The starting design is a 90-residue helical minibinder, modelled against a bacterial protein containing an HNH endonuclease signature motif. The target sequence used here may be a single domain of that protein.

Target: MFGLGRHKSYITKEGYKQKYKPKSPEAREDGYVAVHRDVASRKIGRPLRANEVVHHRDGNKLNNRPSNLQVMTRKQHWRVHHPKNI

Starting design: SEAERAIDRFDELLDQIVAGIVKTGVVSEKLLKEMKDALKGAGFSKEFRSDFRTEVELRLKYAIKKGRSPADMLKVIKDYMKPIFDKVKQ

Predicted structure:
């Protein structure tokens, strides 16, 4: 690897892609960020809240296109499965 | 409550994980899976549990790399999880 690749991206055992981006508001202390968290936070224009999760609409954890990502809270996830009538 | 029992189980497993790190130098995959599974009783979805299990694991691996004490490892994870658990109790 060239010197630019010493902070290689990788995929965790749970299937989540990680990249080195220490300036991301979602970055951990080691300078790495989960790609889905980084993309989702940029999509919504703010850092994720602690009780928020990024839902992959198609179930593919490697599909981190903004259109495939939805930020959900535990309460919002509950409401999706138990909607009230309008 | 079921949620409070799940949180208590999470805390117990975290203590075991950190004790295991002291003994072996590594994060136990078995205990991480049990920790993920314990959050099911608190009403967390599978996707939520997988995401946060990954975030816990990666924070612990970095704490090991930095030579942090067991107490500091516990604090790092507990501080990360506190706002999550506070939301469950409400």
């Amino acid at each position: 690897m060239f010197g630019l690749g010493r902070h290689k991206s990788y995929i965790t055992k749970e299937g989540y892609k990680q990249k080195y981006k220490p300036k991301s508001p979602e970055a951990r202390e080691d300078g790495y960020v989960a790609v889905h968290r980084d993309v989702a936070s940029r999509k919504i224009g703010r850092p994720l809240r602690a009780n928020e999760v990024v839902h992959h609409r198609d179930g593919n954890k490697l599909n981190n296109r903004p259109s495939n990502l939805q930020v959900m809270t535990r309460k919002q996830h509950w409401r999706v499965h138990h909607p009230k009538n309008i | 409550s079921e949620a409070e029992r799940a949180i208590d189980r999470f805390d117990e497993l975290l203590d075991q994980i950190v004790a295991g790190i002291v003994k072996t130098g590594v994060v136990s995959e078995k205990l991480l899976k049990e920790m993920k599974d314990a959050l099911k009783g608190a009403g967390f979805s599978k996707e939520f549990r997988s995401d946060f299990r990954t975030e816990v694991e990666l924070r612990l691996k970095y704490a090991i790399k930095k030579g942090r004490s067991p107490a500091d490892m516990l604090k790092v994870i507990k501080d990360y999880m506190k706002p999550i658990f506070d939301k469950v109790k409400q």

Every structure and binding outcome described here comes from computational prediction, and none has been measured.

The binder lays its third helix across the target. Near the start of that helix, Glu47, Phe48 and Asp51 face the target's Val53, His55, His56, His36 and Arg37. Ser50, Arg53 and Thr54 meet the stretch from target Thr12 to Tyr16, while Glu55, Leu58, Arg59 and Tyr62 reach the target loop running from Arg28 to Asp30. The binder's second helix and the loop after it add contacts with target Lys13, Glu14 and Arg74, and its fourth helix rests on target Ala50 and Asn51. Each variant is made from the current lead, the best design up to that point, and is compared with it.

The first variant carries D51T. Binder Asp51, in the third helix, forms a hydrogen bond with target His36 and a salt bridge with target Arg37. Predicted affinity falls, and the variant cannot be placed on the target with confidence. Threonine can form hydrogen bonds but has no charge to offer an arginine, which is the likely cost.

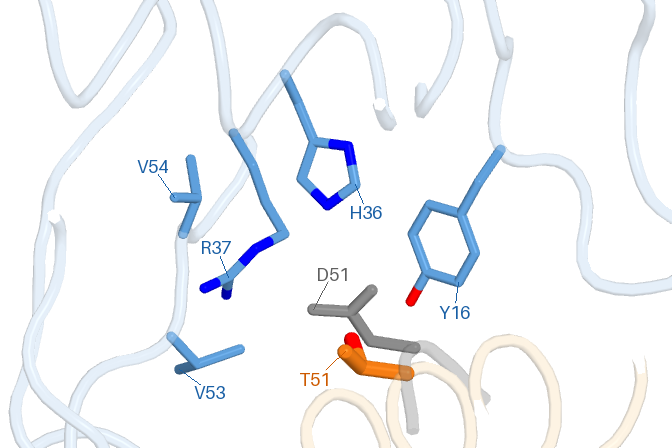
D51T near target His36 and Arg37, with the old side chain in gray, the new one in orange and target residues in blue. Only one of the repeated predictions is pictured each time, with dashes for its possible hydrogen bonds; only those that persist from model to model count as bonds in the text.

S50A and T54V together remove two hydroxyl groups from the same helix. Binder Ser50 hydrogen-bonds to target Glu14 and lies against target Tyr16, and binder Thr54 rests on target Thr12 and Tyr16. The pair comes out behind in the prediction. Ala50 only grazes Tyr16, Val54 sits against Glu14 and Tyr16, and binder Lys36 loses its salt bridge to Glu14. Taking polar partners away from that glutamate probably hurts, although the two changes cannot be judged separately.

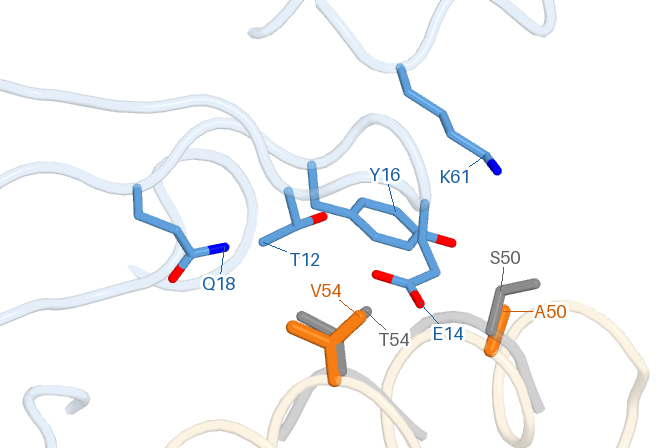
S50A and T54V, with target Thr12, Glu14 and Tyr16.

E47K reverses a charge near the start of the third helix. Binder Glu47 lies against target His55 and hydrogen-bonds both to it and to the backbone of target His56. This variant is predicted to bind far worse, and no reliable bound arrangement emerges. A carboxylate accepts hydrogen bonds whereas the lysine ammonium group donates them, so the new side chain is presumably mismatched with these partners.

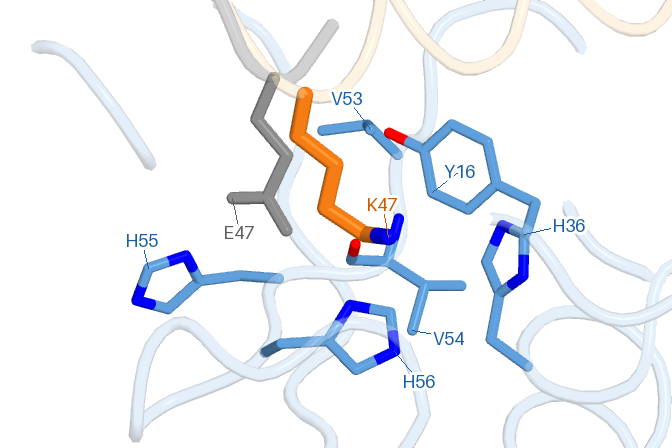
E47K laid onto the earlier design's pose, beside target Val54, His55 and His56.

Another variant combines F52Y and E55D, both in the third helix. Binder Phe52 has no consistent contact with the target, while Glu55 forms a salt bridge with target Arg28. Predicted affinity falls. Tyr52 finds no regular partner either, and Asp55 hardly reaches Arg28. Contacts appear elsewhere, from binder Ser45 to target His77 and from binder Phe48 and Val88 to target Arg74, but they apparently do not compensate. The missing salt bridge is a plausible cause, though this pair alone cannot establish it.

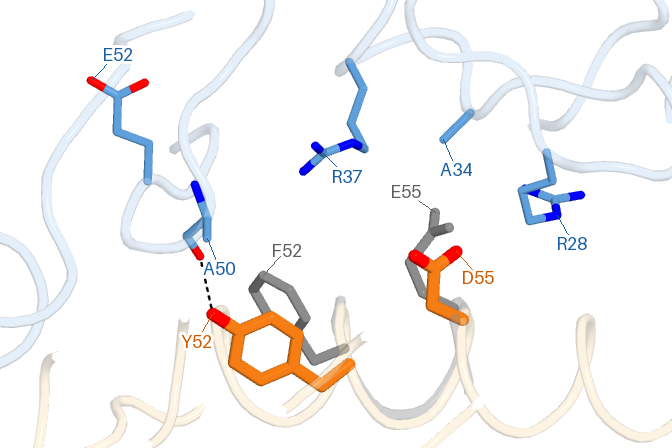
F52Y and E55D, with target Arg28, Ala34 and Arg37.

E55D by itself keeps the charge that pairs with target Arg28 and shortens the side chain by one methylene group. It too comes out behind in the prediction, with its position on the target uncertain. The shortening is therefore harmful without any change at position 52, which suggests that the acid needs the reach of a glutamate.

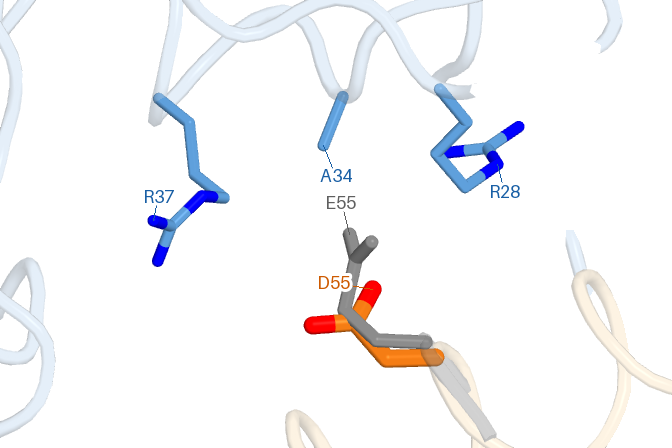
E55D alone, with target Arg28, Ala34 and Arg37.

D51S and R59K alter two sites along the third helix. Binder Asp51 is the partner of target His36 and Arg37, and binder Arg59 lies against target Arg28. Predicted affinity falls steeply, leaving no dependable model of the contacts. As with threonine, a neutral hydroxyl at position 51 seems a poor substitute for a carboxylate. R59K is not examined alone, so its share of the loss is unknown.

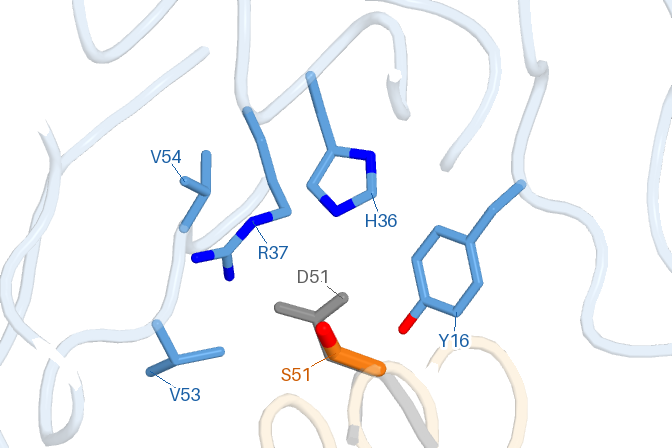
D51S laid onto the earlier design's pose, near target His36 and Arg37.

E47N puts a shorter, neutral amide where binder Glu47 meets target His55 and the His56 backbone. The variant comes out far behind in the prediction and has no well-defined placement. Polarity alone does not appear to be enough here, and the site probably depends on the length of glutamate, its charge, or both.

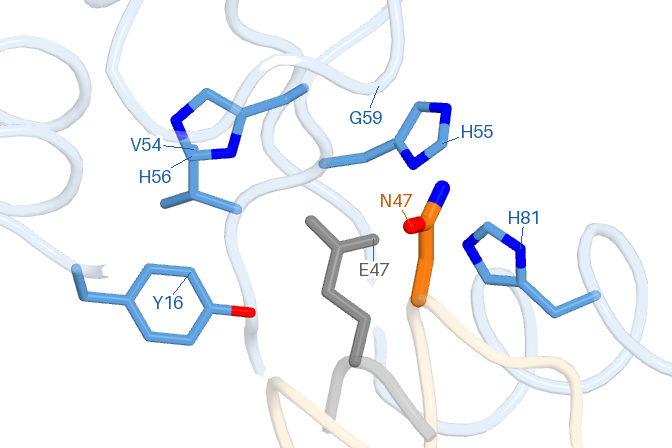
E47N, with target Tyr16, His55, His56 and His81.

A42Q enlarges a side chain at the end of the second helix, where binder Ala42 hydrogen-bonds through its backbone to target Arg74. Predicted affinity is essentially unchanged, and the starting design remains the current lead. Gln42 keeps the bond, as is reasonable for a contact made by the main chain. New hydrogen bonds link the backbone of binder Gly43 to Arg74, and binder Ser45 and Glu47 to target His77, but they bring no evident benefit.

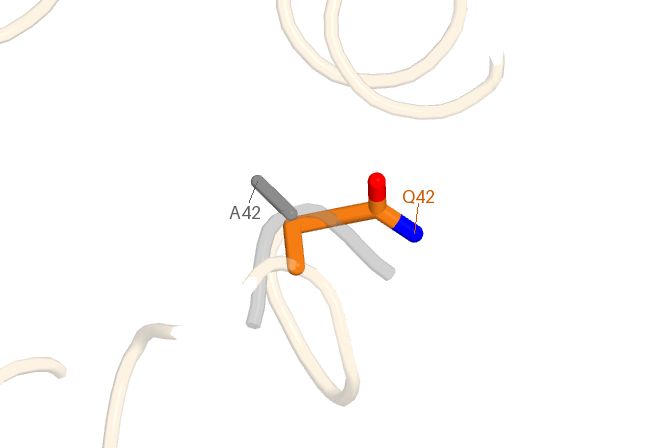
A42Q, with no target residue near enough to be drawn.

E47I replaces the carboxylate that engages target His55 and His56 with a branched hydrocarbon. The design is predicted to bind far worse, and its contacts cannot be read with confidence. Isoleucine has no side-chain group that can form hydrogen bonds. With a positive, a neutral polar and a hydrophobic replacement all far behind, the simplest inference is that this site needs an acid able to reach the histidines.

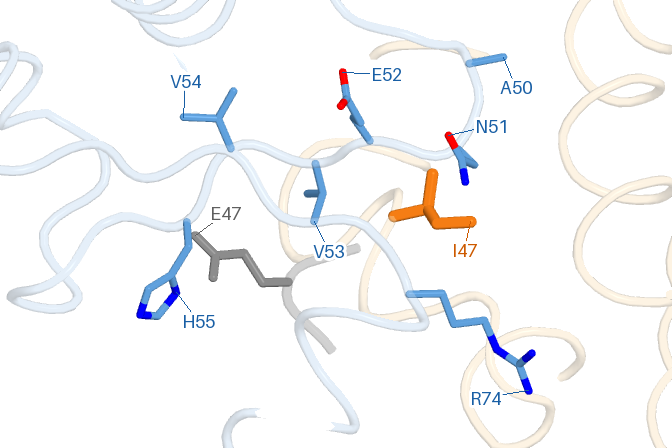
E47I laid onto the earlier design's pose, near target Val53, Val54 and His55.

K33D and F48E introduce two acids. Binder Lys33, in the second helix, has no regular partner on the target, and Phe48, in the third, rests on target Val53. Predicted affinity rises, and this variant becomes the current lead, carrying both changes forward. Glu48 still lies against Val53, binder Glu47 gains a hydrogen bond to target His77, and binder Leu58 meets target Tyr10, while binder Pro83 eases off target Ala50. Two pairs of like charges also come close: binder Asp33 with target Glu14, and binder Arg53 with target Lys13. The added negative charge may suit a surface bearing Lys13 and Arg74, but the contacts give a mixed picture, and neither change can be credited alone.

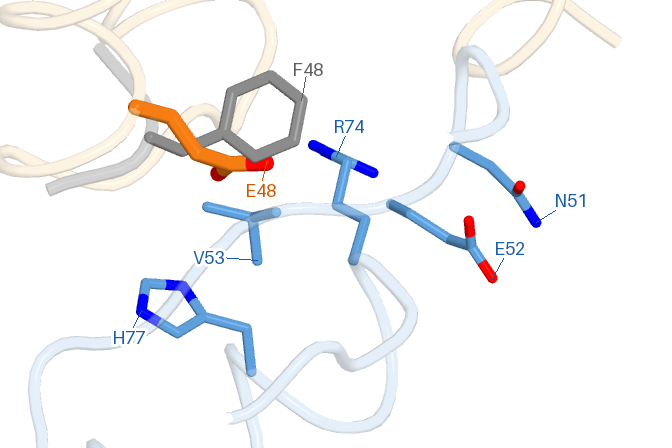
F48E, with target Val53, Arg74 and His77.

F52H puts a smaller, polar ring in place of binder Phe52, which makes no lasting contact with the target. The variant comes out ahead in the prediction, and the change is kept. His52 just brushes target Arg37, and binder Lys87 gains a contact with target Ala50. Histidine may be a more comfortable neighbor for the arginine, though such light contacts do not fully explain the gain.

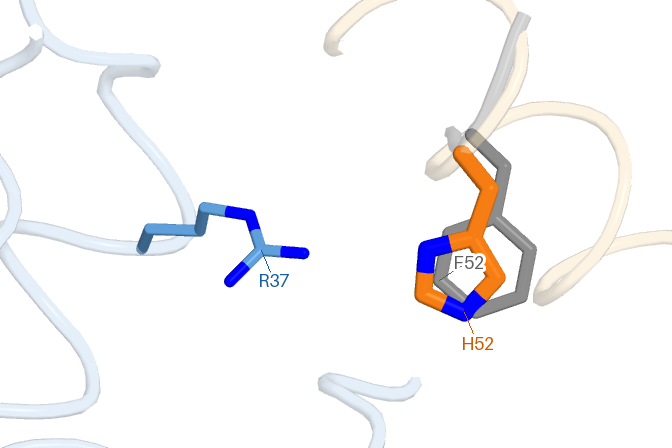
F52H beside target Arg37.

F44M falls in the loop between the second and third helices, where binder Phe44 lies against target Arg74. Predicted affinity falls sharply, and the model offers no trustworthy placement. An aromatic face is a good partner for arginine, and a rigid ring may also brace the loop leading into Glu47. Flexible methionine may serve less well in either role.

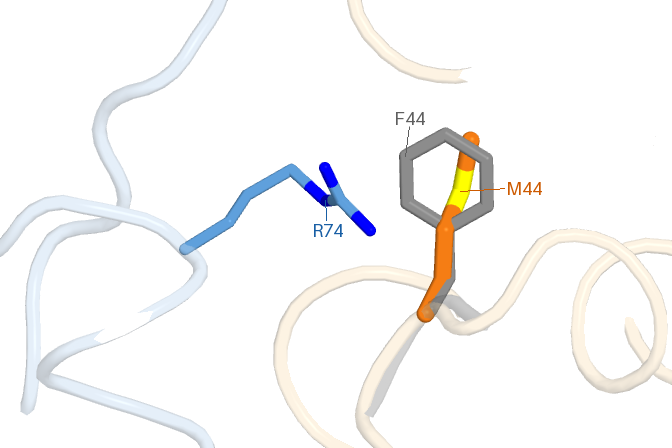
F44M laid onto the earlier design's pose, beside target Arg74.

A42E adds an acid at the end of the second helix. In the current lead, binder Ala42 has no persistent contact with the target. This variant comes out far behind in the prediction, without a reliable bound structure, so contacts do not explain the result. Glutamine, of similar size, is tolerated in the starting design. That hints at charge as the difficulty, but the two changes are made in different backgrounds.

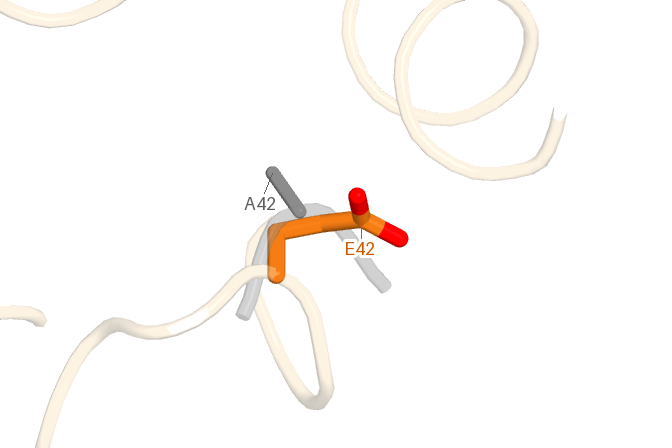
A42E laid onto the earlier design's pose, with no target residue near enough to be drawn.

R53K exchanges one positive side chain for another in the third helix. Binder Arg53 lies against target Glu14 and forms a salt bridge with it, close to the like charge of target Lys13. The lysine version is predicted to bind far worse, and how it would sit is unclear. Since the charge is retained, the broad guanidinium group of arginine, with its several hydrogen-bond donors, is probably what matters.

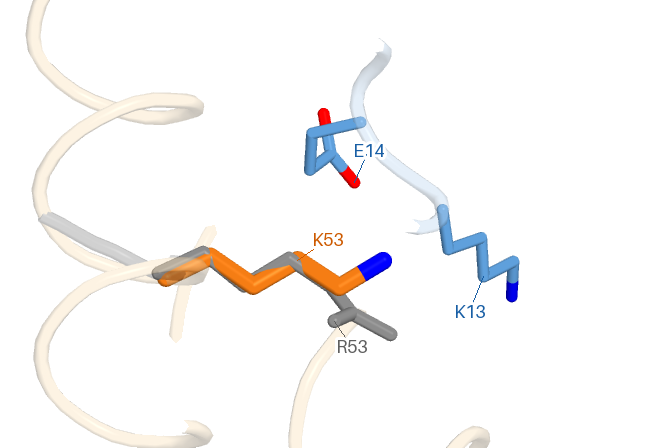
R53K laid onto the earlier design's pose, with target Lys13 and Glu14.

K87A trims a side chain in the fourth helix, where binder Lys87 rests on target Ala50 and Asn51. Predicted affinity rises, and the change joins the current lead. Ala87 touches the same two residues, so a methyl group seems sufficient to meet this loop. The gain may come from no longer confining a long, charged side chain that has no salt bridge to the target.

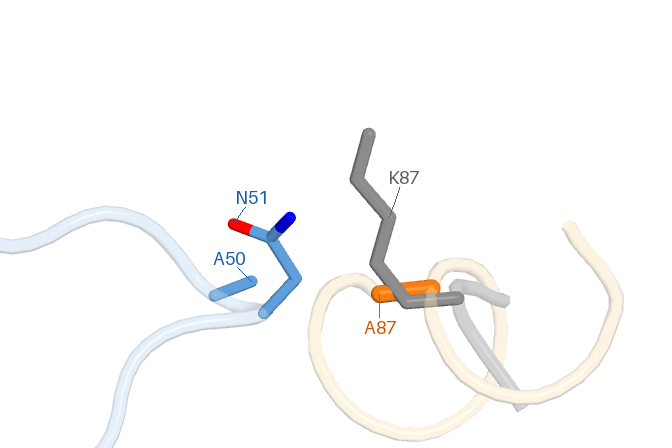
K87A, with target Ala50 and Asn51.

One helical turn away, I84M replaces binder Ile84, which also sits against target Ala50. The variant is predicted to bind worse. Met84 keeps that contact, but binder Glu47 loses its hydrogen bonds to target Tyr16 and the His56 backbone, and binder Glu55 no longer lies against target Arg37. These distant effects suggest that the branched isoleucine helps to seat the binder as a whole.

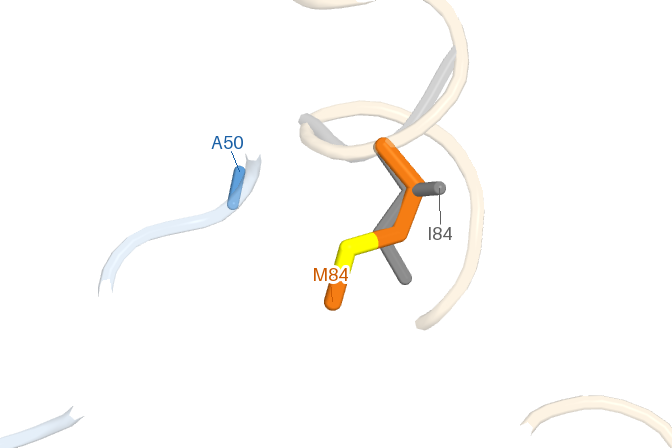
I84M beside target Ala50.

Y80L and I84Y remove one tyrosine from the fourth helix and add another. In the current lead, binder Tyr80 hydrogen-bonds to target Arg37, and Ile84 meets target Ala50. Predicted affinity falls a long way, and no convincing complex is obtained. Leucine cannot make the hydrogen bond, and tyrosine may crowd Ala50, but the pair does not distinguish these explanations.

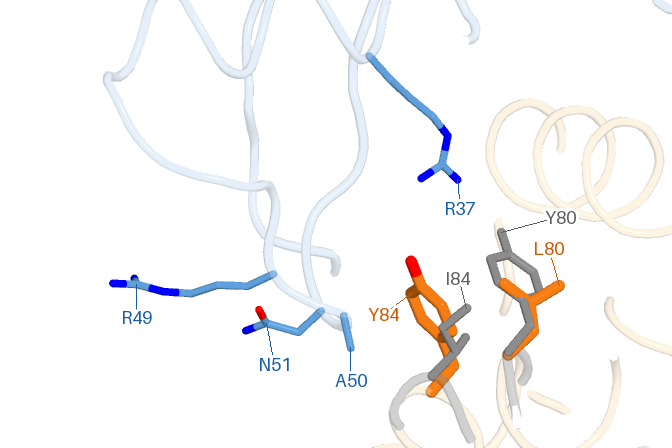
Y80L and I84Y laid onto the earlier design's pose, with target Arg37, Arg49, Ala50 and Asn51.

P83E changes binder Pro83, a fourth-helix residue that now only skims target Ala50. The prediction puts this variant behind. Glu83 touches Ala50 just as lightly, while a salt bridge that the current lead makes between binder Asp33 and target Lys13 disappears. The local contacts do not account for the loss, and it may be that proline shapes the helix in a way that affects the wider fit.

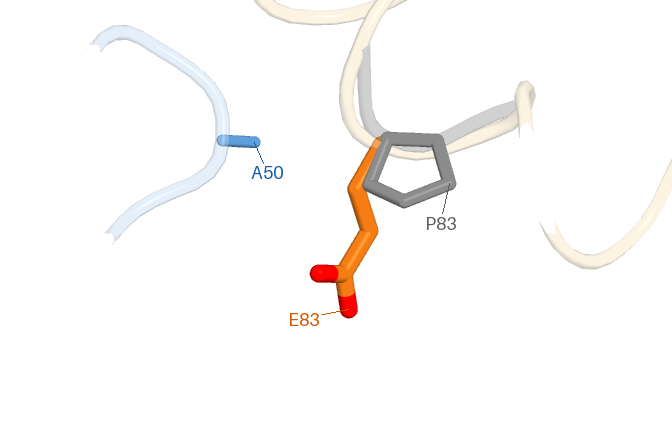
P83E beside target Ala50.

Y80L alone removes the ring and hydroxyl with which binder Tyr80 reaches target Arg37, leaving Ile84 in place. The variant is predicted to bind far worse. Leu80 makes no sustained contact with the target, and binder Glu55 loses both its packing and its salt bridge with Arg37. Tyr80 thus probably helps to hold the arginine where the binder's acids can engage it. This change is enough for a large loss, which leaves the effect of I84Y unresolved.

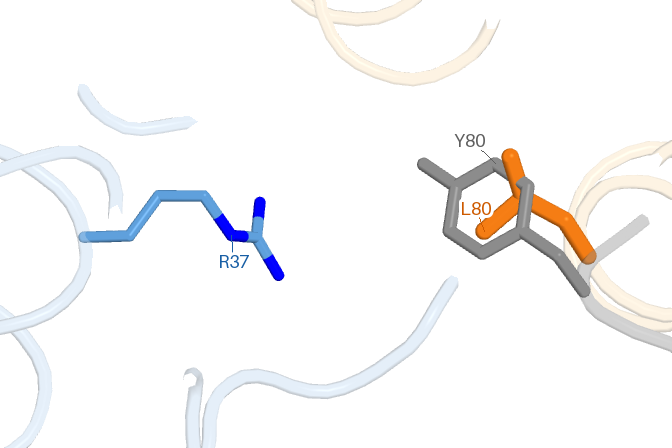
Y80L beside target Arg37.

The best design overall carries K33D, F48E, F52H and K87A. It is predicted to bind far better than the starting design, and its interface is modelled with confidence.

Final design: SEAERAIDRFDELLDQIVAGIVKTGVVSEKLLDEMKDALKGAGFSKEERSDHRTEVELRLKYAIKKGRSPADMLKVIKDYMKPIFDAVKQ

In this complex both added acids have positive partners, with binder Asp33 forming a salt bridge to target Lys13 and binder Glu48 one to target Arg74. Binder Glu55 bridges to both Arg28 and Arg37 of the target, and Ala87 rests on the target's Ala50 and Asn51.

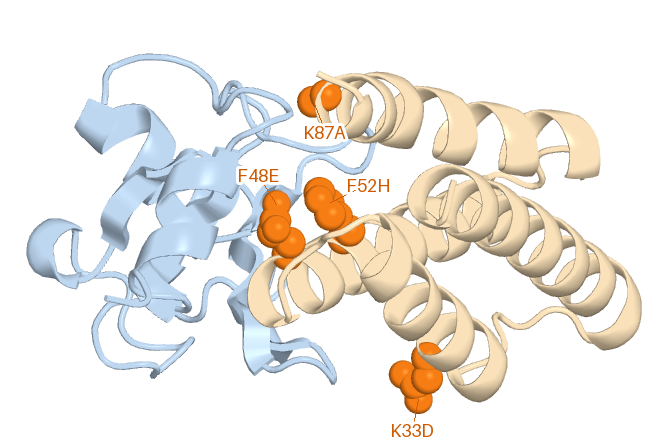
The whole final complex, with the target in pale blue, the binder in pale orange and the side chains that differ from the start as orange spheres.

Against this target, the predictions favor a helix that presents carboxylates at the proper reach to a surface of histidines and arginines. The clearest preference is for glutamate at binder position 47, facing target His55, His56 and His77. Aspartate is favored at 51 for target His36 and Arg37, glutamate at 55 for Arg28 and Arg37, and tyrosine at 80 as a further partner for Arg37. Around target Glu14 and Tyr16, the models prefer arginine at 53 and, taken as a pair, the hydroxyl side chains at 50 and 54.

At the edges, the predictions favor phenylalanine at binder position 44, histidine at 52, and acids at 33 and 48, again as a pair. Toward target Ala50 and Asn51 they favor the compact set of Pro83, Ile84 and Ala87. They weigh against removing the central acids, shortening Glu55 or adding an acid at 42. They also caution against swaps that merely look conservative, since lysine for Arg53 and methionine for Phe44 or Ile84 each keep the general character of the side chain and still lower predicted affinity.